# Swapping side chains on a minibinder for peptidoglycan-associated lipoprotein

The target was peptidoglycan-associated lipoprotein from Sphingomonadales, and the starting design was a 64-residue helical minibinder.

Target sequence: MTKSKLTISLFAGLVALTACSDHQPKTASLPPAPTTKAPAPTSNGNADVGAVRDTVVPGSHADFLRQVGTDMVHFALNSHDLDSEAKAILDREIQWFKKYPSTRVTIEGHCDERGTREYNIALGEKRADAVRDYLAKAGVANSINVISYGKERPLAMGSDEESWAQNRRAVTVTPN

Starting design: QELTEDEKDREMFRKQMKKMVKFIDDKKLKKMLKEFESKKLTEEEAEEIFKEMMRLYRELVRKQ

The binder lay on the target along its first and third helices. The first ran from target R117, E118 and I121 to the strand bearing I147 and S148, with binder K19 forming a salt bridge to target E125. The third reached target E152, Y149, E108 and T106, and the binder's tail rested by target R104 and P175.

Every structure and outcome here came from computational prediction, not from experiment. Each step made one or two swaps in the binder and was compared with the parent sequence, the best design up to that point.

## 1. F50Y

There was reason to expect that F50Y would make binding much stronger. On the third helix, F50 had only grazed target S148 and E152, whereas tyrosine's hydroxyl hydrogen-bonded to the S148 backbone. Binder F13, K19 and F23 also gained contacts, so the benefit may have come from better seating overall. The swap was kept.

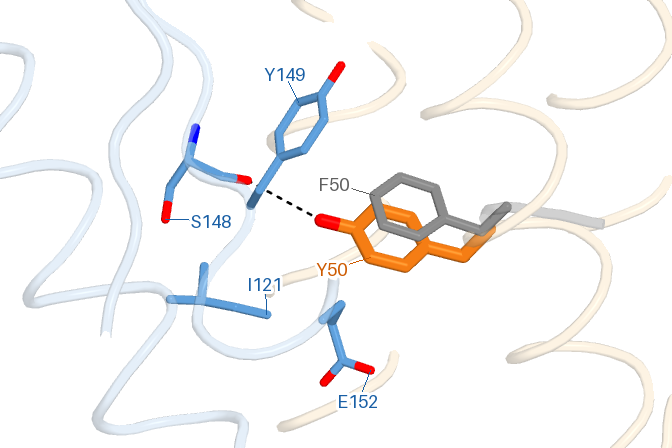
F50Y near target S148, Y149 and E152, with the old side chain gray, the new one orange and target residues blue. These views use one predicted model apiece and draw its polar contacts as dashes; the discussion ignores those that don't recur across predictions.

## 2. Q16R

Q16R was likely a large setback, by the prediction. Glutamine, midway along the first helix, had touched target I121 and hydrogen-bonded to the S148 backbone. Arginine gained a salt bridge to target E125 but left S148, and binder K19 lost contact with target I147. The new charge pair apparently could not replace that fit.

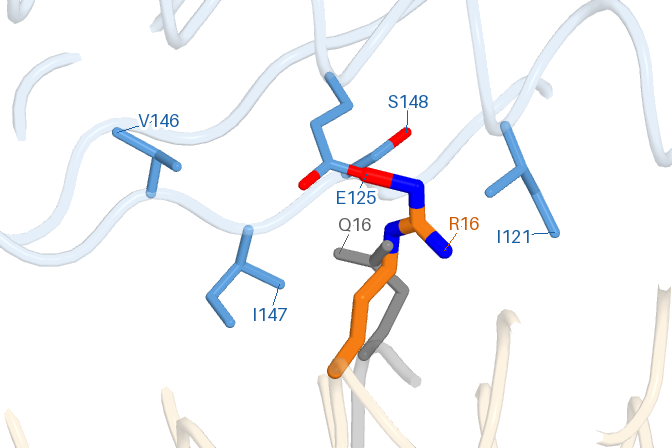
Q16R among target I121, E125 and S148.

## 3. Q16H/R58N

Q16H/R58N gave a large predicted loss of affinity. The model could not place this variant reliably. The swaps removed the glutamine that bonded to target S148 and the third-helix arginine that paired with target E108, and either could have been responsible.

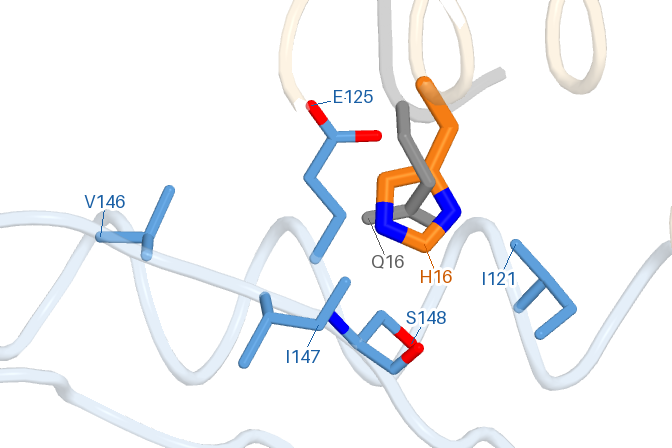
Q16H beside target I121, I147 and S148.

## 4. K19E/F23E

K19E/F23E was expected to make binding much weaker. No dependable pose emerged. K19 had paired with target E125, which glutamate would probably repel, while F23 had covered target R104, V105 and S143 to N145, a surface that a small, charged side chain would fill less well.

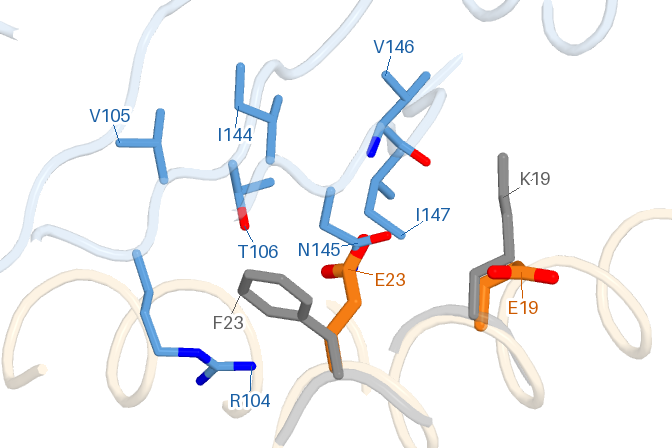
K19E/F23E laid onto the earlier pose, near target R104, N145 and I147.

## 5. E47V/M54N

E47V/M54N was modelled as a large improvement. On the third helix, valine traded a salt bridge with target R117 for simple packing against it, and asparagine preserved methionine's contacts with target Y149. Binder Y50 and R62 gained contacts, though F13 lost one. These modest changes did not clearly explain the gain or single out either swap. Both were carried forward.

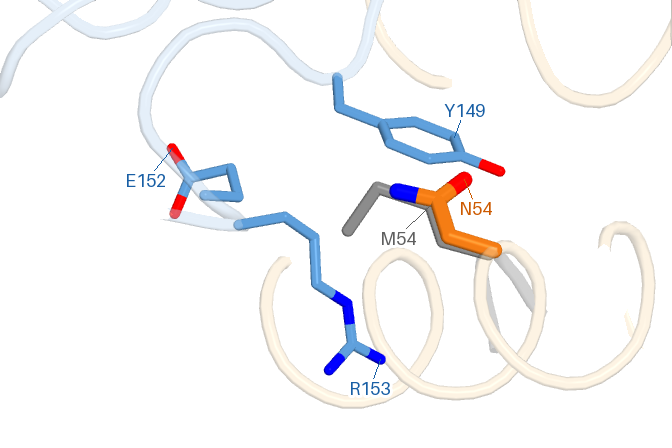
M54N beside target Y149, E152 and R153.

## 6. R58Y

R58Y left predicted affinity about level. Tyrosine gave up the salt bridge to target E108 and leaned against target V173, while binder Y50 and R62 each lost an interaction. Nonpolar contact may have offset the losses. The parent sequence stood.

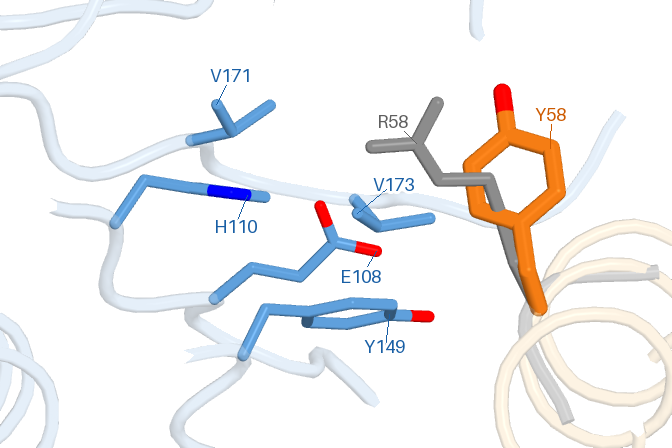
R58Y near target E108 and V173.

## 7. E52L

There was reason to expect much weaker binding from E52L. Neither residue at this third-helix position touched the target consistently, yet the pose shifted. Binder Q16 left target I121, and binder K19 lost its hydrogen bonds to target N145 and V146. Replacing a charge with a greasy side chain evidently acted indirectly, for reasons the contacts did not reveal.

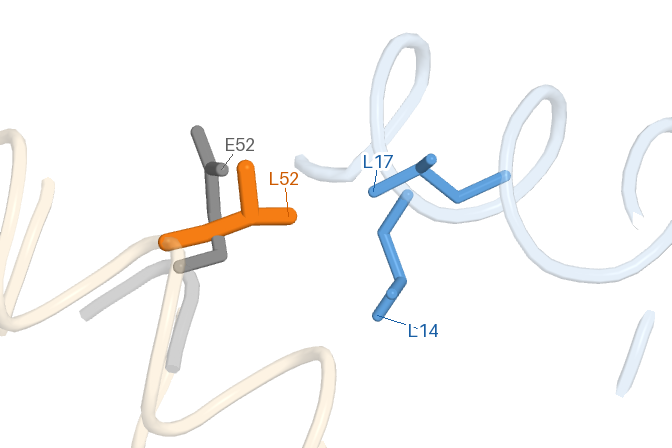
E52L with the old binder laid onto the new pose, showing target L14 and L17.

## 8. Y57I/R62G

Y57I/R62G was likely a major setback, and the prediction offered no trustworthy arrangement. Y57 had hydrogen-bonded to target T106 and N145, while R62, near the binder's tail, had engaged target H61 and V173, T174 and N176. Isoleucine has no hydroxyl, and glycine has no side chain and tends to loosen helices, so both were plausible causes.

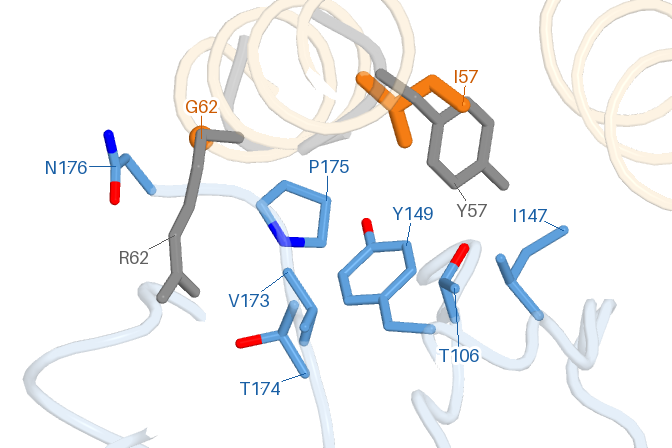
Y57I/R62G laid onto the earlier pose, near target T106, I147, V173 and N176.

## 9. M12V

M12V came out near parity in predicted affinity. The shorter valine still touched E118 and I121 on the target's helix but no longer reached A122, and a few third-helix contacts rearranged. A smaller nonpolar residue seemed sufficient, but the swap was not kept.

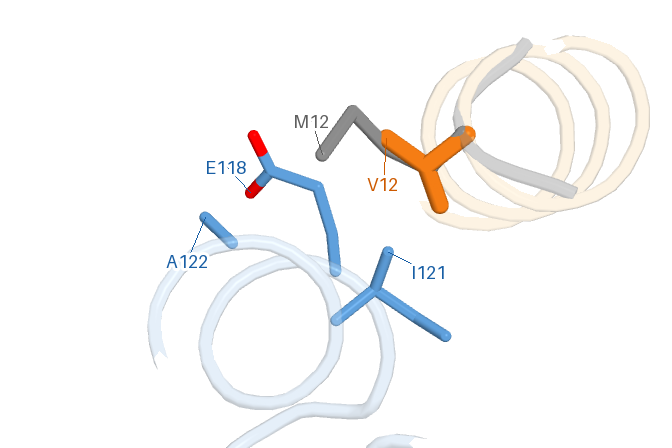
M12V against target E118, I121 and A122.

## 10. E5Q/Y50F

E5Q/Y50F was expected to make binding stronger. E5, early in the first helix, had made no lasting contact; neutral glutamine touched target T116 and hydrogen-bonded to target E118, probably relieving charge repulsion. The restored F50 lost the S148 hydrogen bond but now nestled against target I121, Y149 and E152. The hydroxyl gained in step 1 thus looked dispensable in this background, although neither swap could be credited alone. This became the parent sequence.

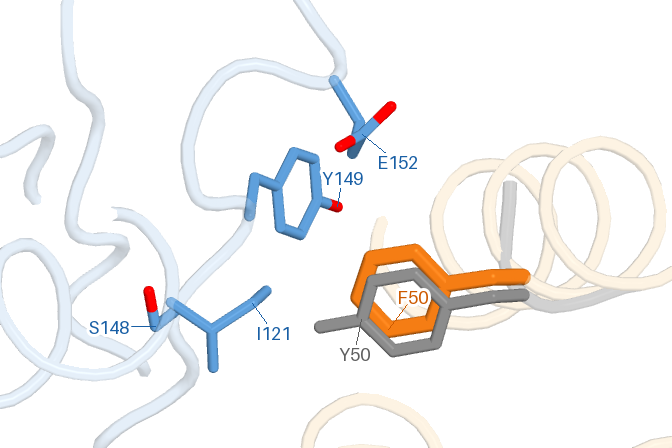
Y50F among target I121, S148, Y149 and E152.

## 11. Q16S/V47R

Q16S/V47R was computed to be a large setback. The binder found no convincing placement. Serine was probably too short to span target E125 and S148 as glutamine had, and arginine at position 47 would have faced the like charge of target R117.

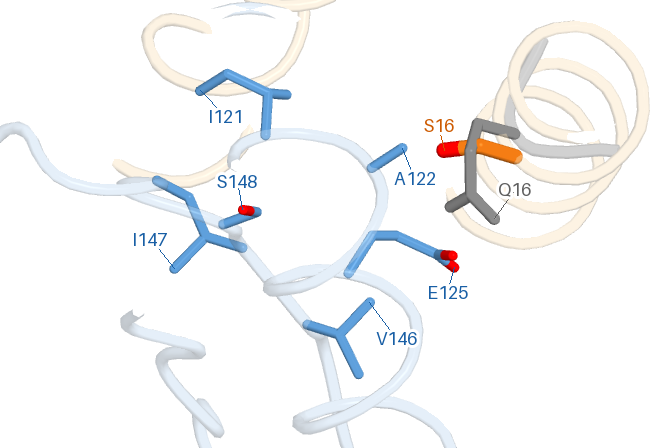
Q16S near target I121, E125 and S148.

## 12. K19T/R58Q

K19T/R58Q brought a steep predicted loss of affinity, with the pose left uncertain. The swaps removed the charges that paired with target E125 and E108. Since position 58 had tolerated tyrosine, suspicion fell more on K19T, though this step could not separate them.

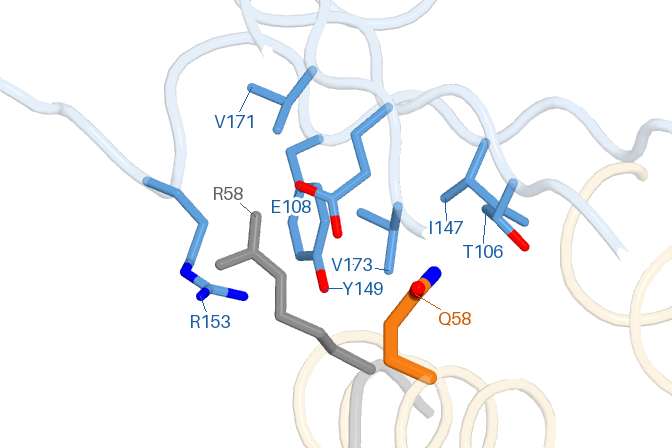
R58Q near target E108, Y149 and V173.

## 13. K19Y

There was reason to expect that K19Y would weaken binding greatly. This single swap left the model without a reliable pose. Lysine had paired with target E125, hydrogen-bonded to N145 and V146, and lain along I147. Its slender chain and positive tip probably suited that combination in a way a rigid, neutral ring did not.

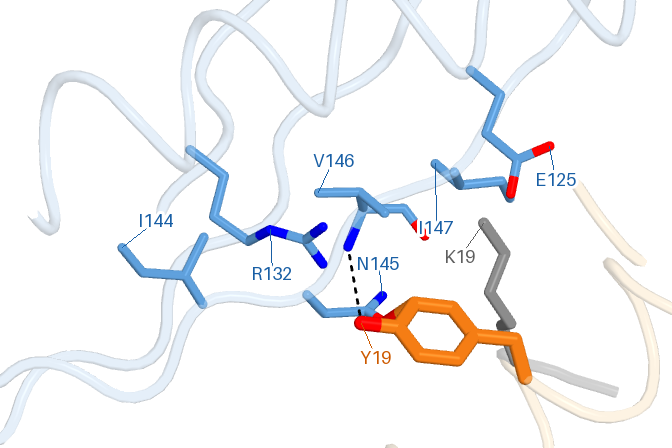
K19Y near target E125, N145, V146 and I147.

## 14. M12F/F13H

M12F/F13H was likely a severe setback, as modelled. No well-defined complex resulted. Both first-helix residues had touched target I121, with F13 also meeting R117 and E152. Phenylalanine may have crowded position 12, or the more polar histidine may have spoiled the packing at 13.

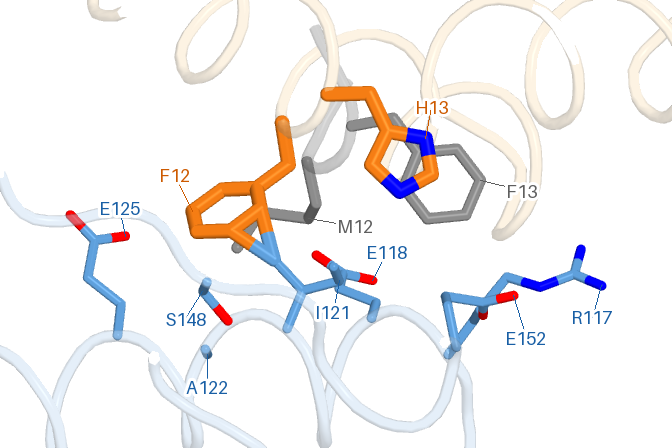
M12F/F13H near target R117, E118, I121 and E152.

## 15. V47I

V47I produced roughly equal predicted affinity. Isoleucine rested against target R117 as valine had, and binder K51 gained contact with target E152. The extra carbon seemed to fit without adding much, and valine stayed.

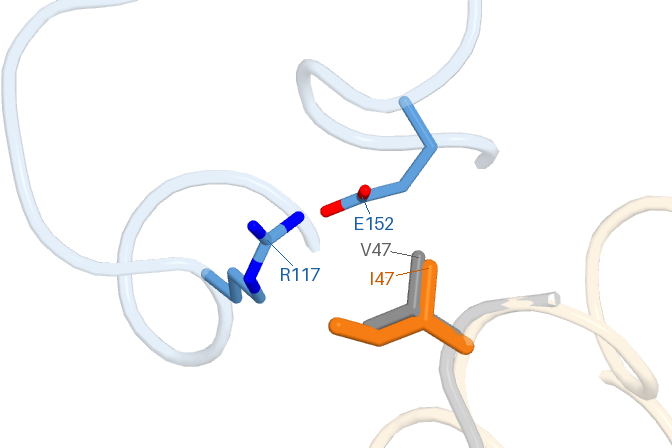
V47I beside target R117 and E152.

## 16. F23W/K28E

F23W/K28E was expected to make binding neither stronger nor weaker. Tryptophan retained phenylalanine's contacts with target R104 and S143 to N145, suggesting room for a larger ring, although binder K19 and Q64 lost some interactions. Position 28, on the second helix, had no persistent target contact either way. Neither swap was kept.

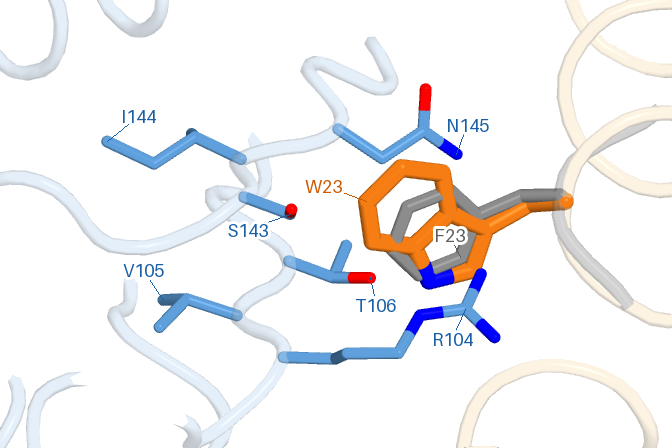
F23W with the old binder laid onto the new pose, near target R104, I144 and N145.

## 17. Y57S

Y57S was predicted to be a large setback. Tyrosine had hydrogen-bonded to target T106 and N145 and covered I147, whereas serine only brushed Y149. Binder K19 and F23 lost contacts too. A hydroxyl apparently needed the ring's reach and bulk, consistent with step 8.

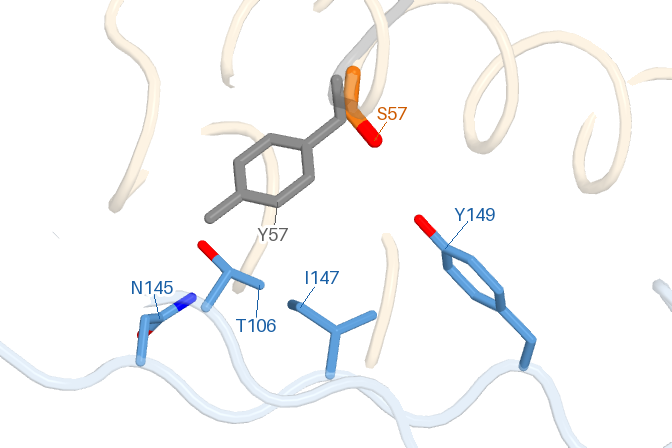
Y57S near target T106, N145, I147 and Y149.

## 18. Q5K/Q16K

Q5K/Q16K gave a large loss of predicted affinity. Its position on the target was unresolved. Lysines might have seemed suited to target E118 and E125, but they replaced glutamines already hydrogen-bonded there. Q16K may have lost the fit against target S148, as Q16R did, though Q5K could have contributed.

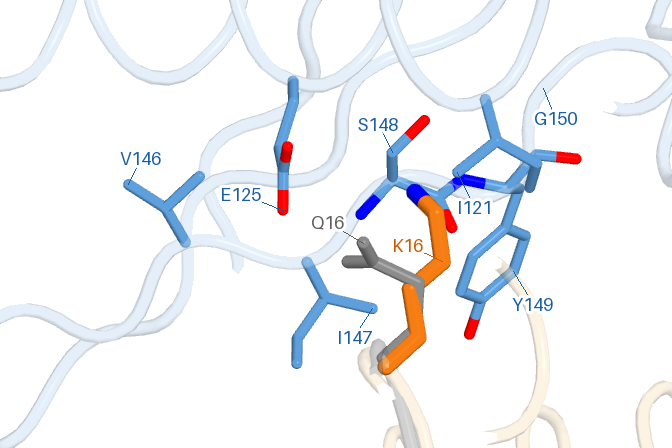
Q16K laid onto the earlier pose, near target I121, E125 and S148.

## The best design and what the target wants

The best design came from step 10 and differed from the start by E5Q/E47V/M54N. It had a confidently modelled interface and was predicted to bind much more strongly.

Final design: QELTQDEKDREMFRKQMKKMVKFIDDKKLKKMLKEFESKKLTEEEAVEIFKEMNRLYRELVRKQ

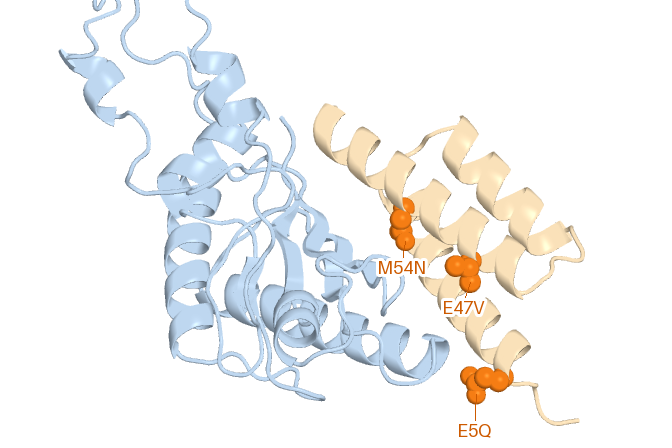
The final complex, with the target pale blue, the binder pale orange and side chains that differ from the start as orange spheres.

The predictions favored three binder anchors, each costly to replace even by a single swap: glutamine at 16 reaching target E125 and the S148 backbone, lysine at 19 pairing with E125, and tyrosine at 57 spanning target T106, N145 and I147.

Around them, the favored designs had aromatic rings at 13, 23 and 50, methionine or valine at 12, and valine or isoleucine at 47 against target R117. Position 58 accepted arginine or tyrosine. Glutamine at 5, asparagine at 54 and arginine at 62 belonged to the best design, but none was tested alone.

The predictions argued against replacing the anchors, even to gain a salt bridge, and against leucine at 52, outside the direct interface. Paired swaps also cautioned against placing like charges opposite target E125 or R117.